# Reading an interface: a helical minibinder against NsrR

The target was NsrR, a helix-turn-helix transcriptional repressor from a Flavobacteriales bacterium.

Target sequence: MFSKACEYGIRAAMCLASFGRTDRRMSIREVAERTGSPEAFTAKVLRKLVEGGVVVSQRGPHGGFLISPEQARKIRISHIVDLIDGDSVYKGCGLGLDTCDARKPCPLHDQFAKVRADLRSMLEGTTLHDVVNGVPLDRIILKR

The starting binder had 63 residues and three helices.

Starting sequence: QRVLTFEDFLEILMAMVEEAAKRSERARLMLMMLQKMYERERLQSKEERAEDIRRWEEEEGDD

Computed backbone of the complex, before any changes:
């Protein structure tokens, strides 16, 4: 299951990529307002994205945060997830079994291990550009 | 302009697997997992969101 930080990381990236088409830089406050999250939390999330090379930061009165259209075509959703949550979203029982105790055998845990691997593959194949501009409907990652 | 929500993101992911889910049990499980995430996101209260944010900050060691 995605953490809240990861959710807001993806939302912040989508926001910046949408505004990056107009070459508009955004402040932390603008991102926080548009994503509906606290400024301090937003700043922490953006810092991780900048450190990971997803977001470009510029200081000064004309500064701010930007994801250009060229960057959006290179950025995979899995990269954002990795920067914020690492592999934890793919490894635990929390992805689909809220009632399953991770310390007790779950009859479905082997099936969900495969489903989590497929989720990772789907996110590795999905760019930020795909999300912001629509996803090709014929992209099917899972097969029998 | 409207900024995409996390629900919008999940809807895009669900659309990516929707057709495969008609023919594959594993794709069907993926769709069910995404639908559960979507429903949880749609129903989550402001208080629950704030608690999840605080928990993540504690795990990162933010003092």
């Amino acid at each position: 299951m995605f953490s809240k930080a990861c959710e807001y990381g993806i939302r912040a990236a989508m926001c910046l990529a949408s505004f990056g088409r107009t070459d508009r830089r955004m402040s932390i406050r603008e991102v926080a307002e548009r994503t509906g999250s606290p400024e301090a939390f937003t700043a922490k999330v953006l810092r991780k994205l900048v450190e990971g090379g997803v977001v470009v930061s510029q200081r000064g009165p004309h500064g701010g945060f930007l994801i250009s259209p060229e960057q959006a075509r290179k950025i995979r959703i899995s990269h954002i997830v990795d920067l914020i949550d690492g592999d934890s979203v793919y490894k635990g029982c929390g992805l689909g079994l809220d009632t399953c105790d991770a310390r007790k055998p779950c009859p479905l845990h082997d099936q969900f291990a495969k489903v989590r691997a497929d989720l990772r593959s789907m996110l590795e194949g999905t760019t930020l550009h795909d999300v912001v501009n629509g996803v090709p409907l014929d992209r099917i990652i899972l097969k029998r | 302009q409207r900024v995409l929500t996390f629900e919008d993101f999940l809807e895009i992911l669900m659309a990516m697997v929707e057709e495969a889910a008609k023919r594959s049990e594993r794709a069907r499980l993926m769709l069910m997992m995404l639908q559960k995430m979507y429903e949880r996101e749609r129903l989550q209260s402001k208080e629950e969101r704030a608690e999840d944010i605080r928990r993540w900050e504690e795990e990162e060691g933010d003092d």

The site on NsrR was mostly helical. Binder helix 1 lay against a nonpolar surface that included target Ile10, Met14, Met122 and Val131. Helix 2 crossed target Val115, Asp118 and Leu119, while helix 3 met target Phe41 and three lysines, Lys4, Lys44 and Lys48.

All structures and binding effects described here were predicted by computation, and none was measured in a laboratory. Each trial made one or more substitutions in the template, meaning the best binder so far, and was compared with it.

## 1. Glu41→Pro and Glu57→Gly

Together, Glu41→Pro and Glu57→Gly produced a large predicted loss. In helix 2, binder Glu41 had formed a salt bridge with target Lys4, despite lying near the like charge of target Glu7. In helix 3, binder Glu57 had only grazed target Phe41 and Lys44.

The variant could not be placed reliably on the target, so its contacts were unknown. Proline lacks the backbone hydrogen that a helix needs, and glycine makes a chain more flexible, so either substitution could have destabilized its helix.

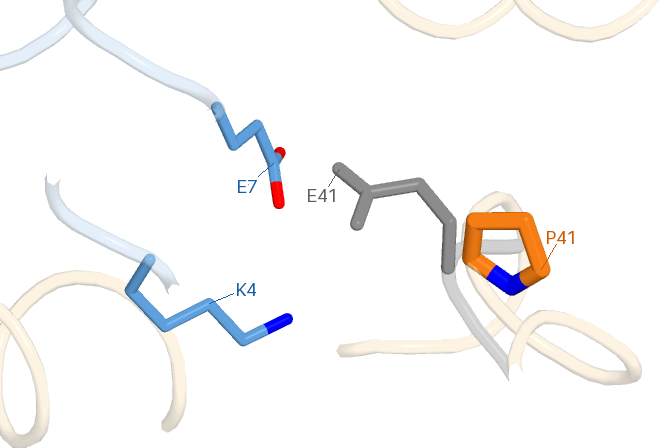
Glu41→Pro beside target Lys4 and Glu7, with the old side chain in gray, the new one in orange and target residues in blue. Dashes in these pictures mark polar contacts in a single prediction; the discussion ignores those that don't recur across predictions.

## 2. Asp52→Glu

Asp52→Glu, in helix 3, left predicted binding about the same. The aspartate had rested against target Lys4, and glutamate, one carbon longer, kept that contact and added a salt bridge. Elsewhere, binder Arg49 lost a like-charge approach to target Lys4, while binder Arg23 acquired one to target Arg144. The new ion pair was not enough to change the template.

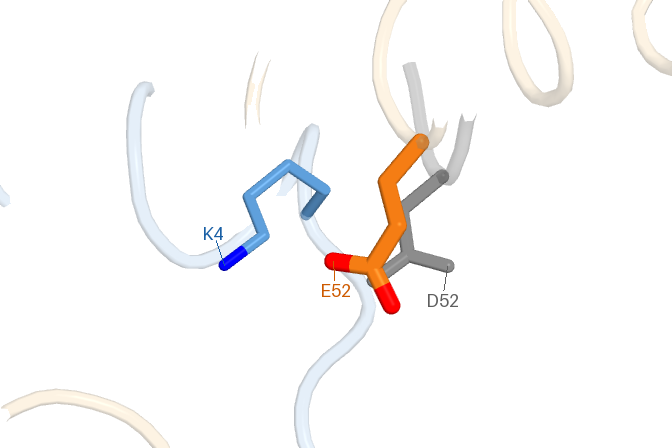
Asp52→Glu next to target Lys4.

## 3. Lys36→Pro and Asp52→Asn

Combining Lys36→Pro with Asp52→Asn led to a large predicted loss. Neither residue at binder position 36 held a steady target contact. Binder Asn52 only brushed target Lys4, where aspartate had packed, and binder Gln44 lost its hydrogen bond to that lysine. A proline within helix 2 may have distorted a segment carrying several interface residues, although its effect was not separated from that of the asparagine.

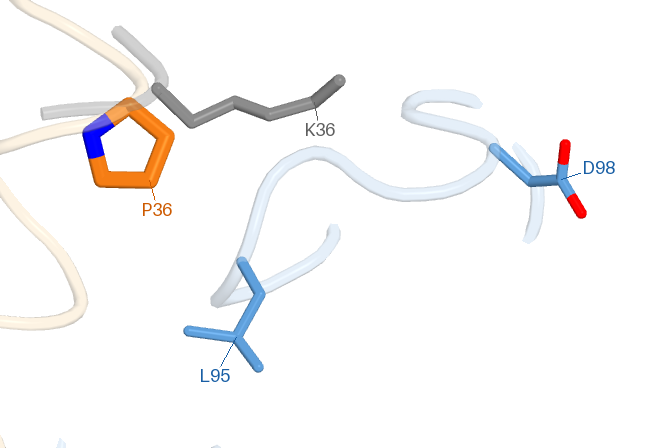
Lys36→Pro with target Leu95 and Asp98.

## 4. Asp62→Glu

Asp62→Glu made no appreciable difference to the prediction. The position lay in the binder's C-terminal tail, where neither acid engaged the target consistently. Binder Ile53 picked up a contact with target Pro38, without evident benefit.

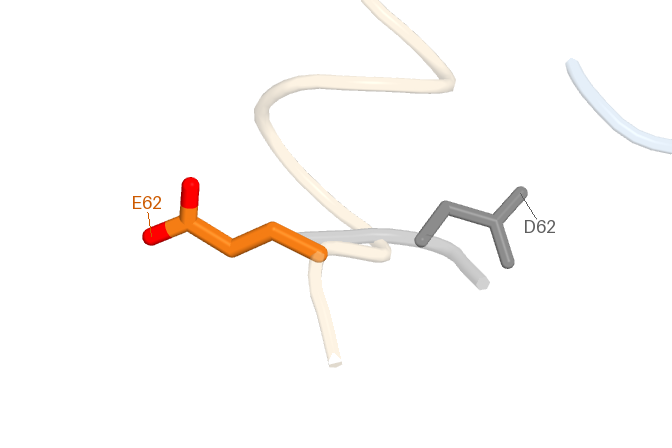
Asp62→Glu, with the old binder overlaid on the new pose and no target residue near enough to draw.

## 5. Met16→Arg and Glu60→Asp

With Met16→Arg and Glu60→Asp, predicted binding stayed level. In helix 1, binder Met16 had packed against target Met122. Arginine instead made a hydrogen bond to target Thr126 and a salt bridge with target Asp130. In helix 3, the shorter acid at position 60 retained the salt bridge to target Lys48 but stopped packing against target Lys44. The new polar contacts may have offset the lost packing.

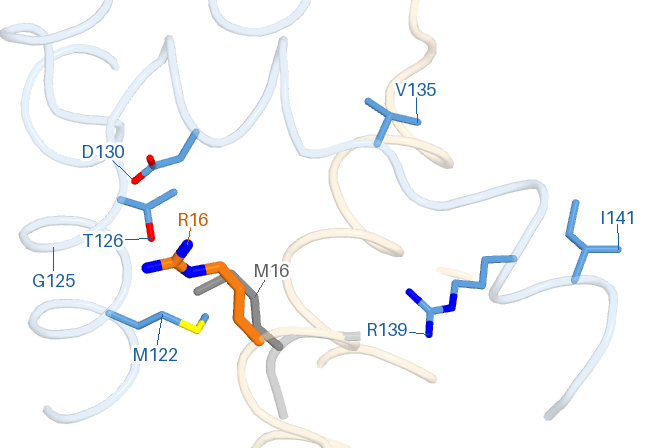
Met16→Arg among target residues including Met122, Thr126 and Asp130.

## 6. Met33→Asp and Arg49→Ala

The pair Met33→Asp and Arg49→Ala gave a predicted loss. From helix 2, binder Met33 had nestled among target Leu95, Val115 and Leu119. Aspartate exchanged these contacts for a salt bridge with target Arg116. Alanine at binder position 49 removed a positive charge near target Lys4 and scarcely reached the target.

The likelier cause was the aspartate, since a short, charged side chain covers a hydrophobic patch poorly and is costly to remove from water. Neither substitution was tested alone, however.

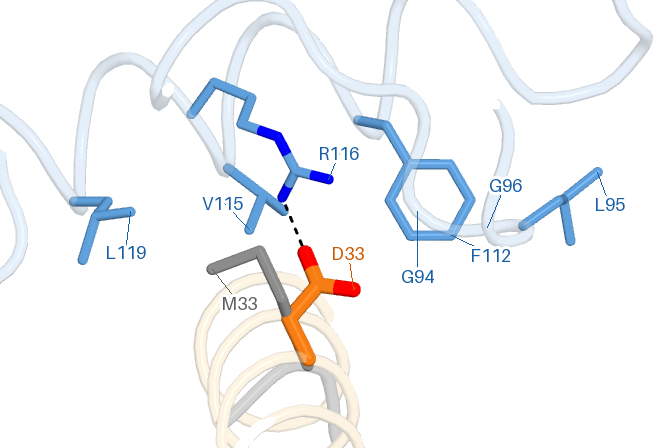
Met33→Asp with target residues including Leu95, Val115, Arg116 and Leu119.

## 7. Arg26→Asn

Arg26→Asn, in helix 2, resulted in a predicted loss. Arginine had lain along target Lys114, Val115 and Asp118, forming a salt bridge with the aspartate. Asparagine offered only a hydrogen bond to that same acid. Arginine's reach and charge pairing were apparently worth more than any repulsion from target Lys114.

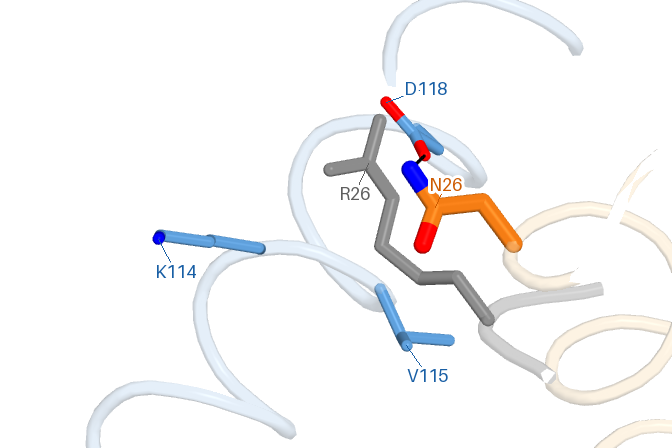
Arg26→Asn facing target Lys114, Val115 and Asp118.

## 8. Glu60→Thr

The substitution Glu60→Thr was roughly neutral in the prediction. Glutamate had packed against target Lys44 and formed a salt bridge with target Lys48, whereas threonine made no lasting contact. This suggested that the bridge contributed little, as is common for surface ion pairs that compete with water.

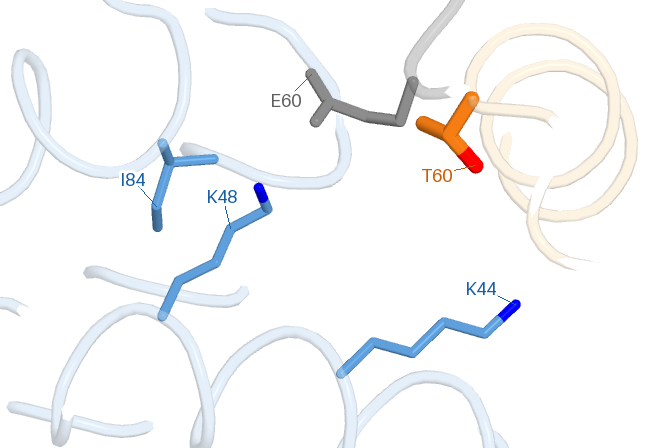
Glu60→Thr with target Lys44, Lys48 and Ile84.

## 9. Asp52→Glu and Glu60→Asn

Pairing Asp52→Glu with Glu60→Asn produced a predicted gain, and both entered the template. Binder Glu52 again added a salt bridge to target Lys4. Binder Asn60 gave up the glutamate's contacts with target Lys44 and Lys48, while binder Glu57, about one helical turn away, gained a salt bridge to target Lys44.

Asp52→Glu alone had been neutral in trial 2, so the asparagine appeared to matter, either by itself or in combination. One possible explanation was that helix 3 now paired its charges more favorably with the target's lysines.

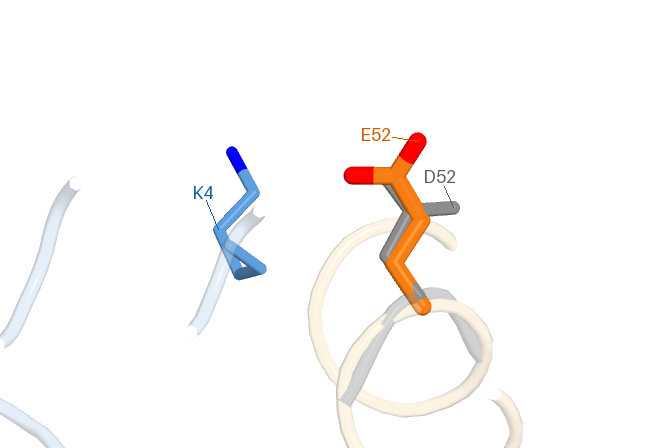
Asp52→Glu and target Lys4.

## 10. Glu11→Leu

On the new template, Glu11→Leu left the prediction essentially unchanged. The glutamate in helix 1 had no steady partner. Leucine reached target Ile140 and Arg144, and binder Ile12 also met target Ile140. These residues lay near the target's C-terminus, where flexibility may have limited the value of extra packing.

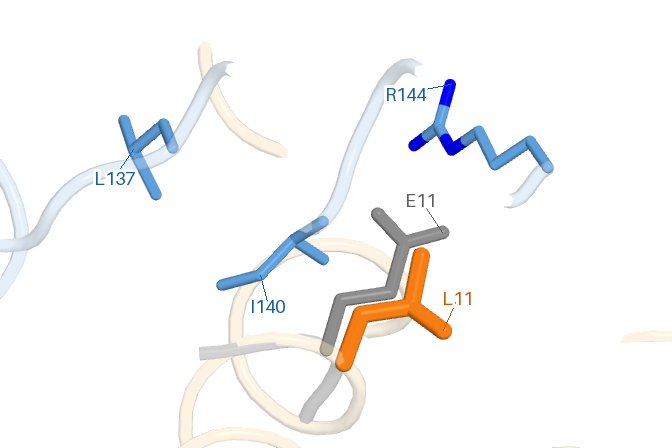
Glu11→Leu near target Leu137, Ile140 and Arg144.

## 11. Glu57→Met

Glu57→Met brought a predicted gain and was carried forward. Glutamate had touched target Phe41 and formed a salt bridge with target Lys44. Methionine packed against both and also against target Ala40, while binder Asn60 gained a backbone hydrogen bond to target Lys44.

A flexible, nonpolar side chain can fit against an aromatic ring and the hydrocarbon stem of a lysine. That packing probably suited this patch better than the ion pair it replaced.

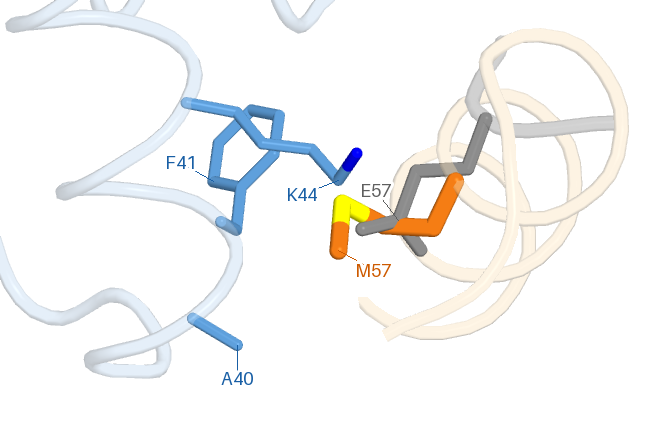
Glu57→Met beside target Ala40, Phe41 and Lys44.

## 12. Glu11→Lys and Met37→Gln

When Glu11→Lys accompanied Met37→Gln, the result was a predicted loss. Lysine gave binder position 11 new contacts with target Ile140 and Leu142. In helix 2, binder Met37 had covered target Met1 and Phe2, but the more polar glutamine kept only the methionine contact. Losing the packing against the aromatic ring was a plausible cause, though the charge reversal at position 11 could also have contributed.

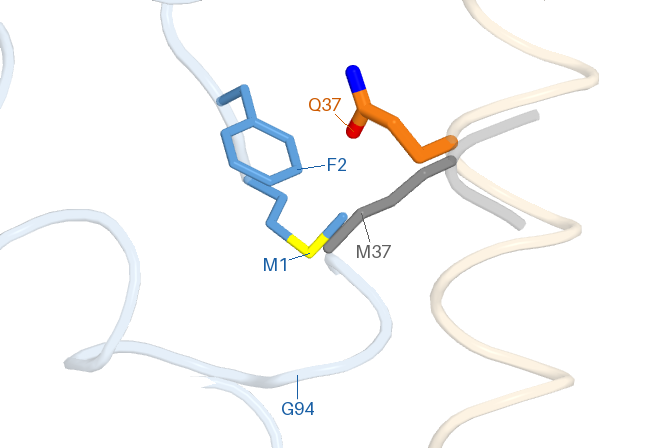
Met37→Gln with target Met1, Phe2 and Gly94.

## 13. Met32→Glu

Met32→Glu yielded neither a predicted gain nor a loss. Neither side chain at this helix 2 position stayed in contact with the target, which probably explained why a charge was tolerated. By contrast, the acid introduced next door in trial 6 had replaced a methionine engaged in the interface.

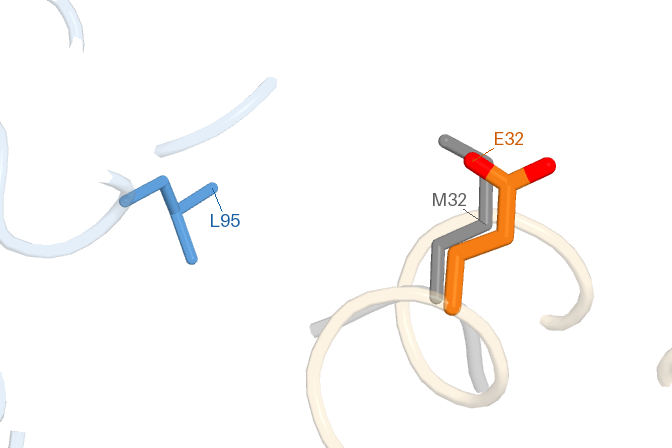
Met32→Glu with target Leu95.

## 14. Arg2→Met and Met57→Ser

Introducing Arg2→Met and Met57→Ser caused a predicted loss. In the binder's N-terminal loop, Arg2 had packed against target Leu137 and hydrogen-bonded to its backbone, whereas methionine merely skimmed target Arg34. Serine at binder position 57 made a backbone hydrogen bond to target Lys44 but surrendered the packing around target Phe41. Binder Asn60 also lost its bond to that lysine.

New contacts from binder Ile53 and Trp56 did not compensate. Both substitutions removed interactions, so the loss could not be assigned to either.

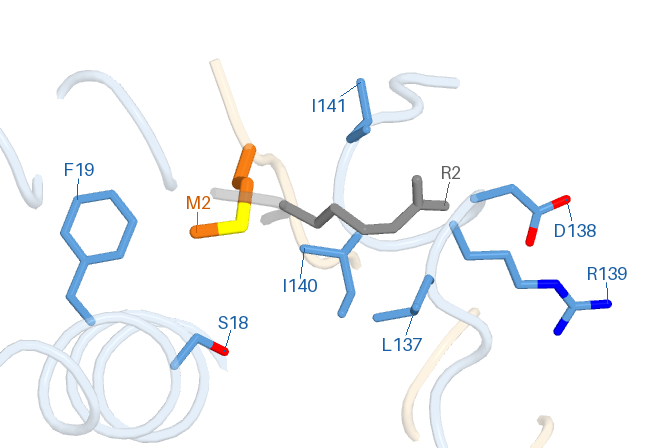
Arg2→Met among target residues including Ser18, Phe19 and Leu137.

## 15. Asn60→Asp

For Asn60→Asp, the outcome was a predicted loss. Asparagine's backbone hydrogen bond to target Lys44 gave way to packing against that lysine and salt bridges with target Lys44 and Lys48. These contacts looked favorable and did not explain the result. An acid at this position had likewise shown no advantage over threonine in trial 8.

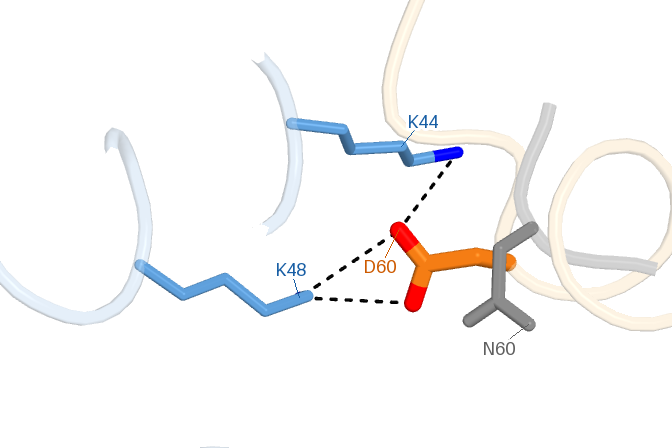
Asn60→Asp beside target Lys44 and Lys48.

## 16. Ile12→Val and Leu34→Ile

After Ile12→Val and Leu34→Ile, predicted binding was much as before, and the template was retained. In helix 1, binder Ile12 had packed against target Val131 and Val135, while the smaller valine only just reached the former. In helix 2, both residues at position 34 made glancing contact with target Met122. These modest changes preserved nonpolar character, which may have been sufficient.

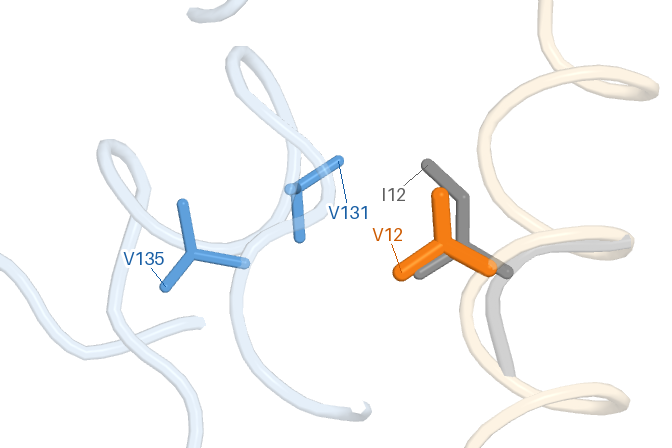
Ile12→Val with target Val131 and Val135.

## The final design

The best design was the template established in trial 11. It carried Asp52→Glu, Glu57→Met and Glu60→Asn, all in helix 3, and showed a large predicted gain over the start, with a confidently modelled interface.

Final sequence: QRVLTFEDFLEILMAMVEEAAKRSERARLMLMMLQKMYERERLQSKEERAEEIRRWMEENGDD

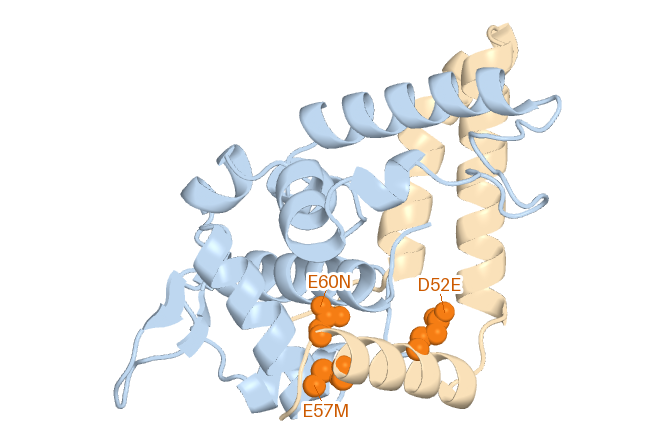
The whole final complex, with the target in pale blue, the binder in pale orange and the side chains that differ from the start as orange spheres.

## What NsrR asked of a binder

The predictions favored a broad nonpolar interface. Binder Leu4, Phe6, Phe9 and Leu13 covered the surface around target Ile10, Met14 and Met122. Binder Leu29 and Met30 met target Val115, and binder Ile53 and Trp56 met target Phe41. None of these was varied, so their importance rested on modelled contacts alone.

Among the binder positions tested, single substitutions supported a long, positive arginine at 26 facing target Asp118, a nonpolar methionine at 57 against target Phe41, and neutral asparagine over aspartate at 60. Paired substitutions suggested, less firmly, keeping methionine at 33 and 37 and arginine at 2. Glutamate at 52, beside target Lys4, featured in a predicted gain only alongside binder Asn60, and its salt bridge was absent from the final model.

The predictions disfavored designs with proline inside helix 2 or with polar residues in place of the interface methionines. They also gave little reason to add salt bridges or peripheral contacts for their own sake, favoring intact helices and well-covered hydrophobic patches instead.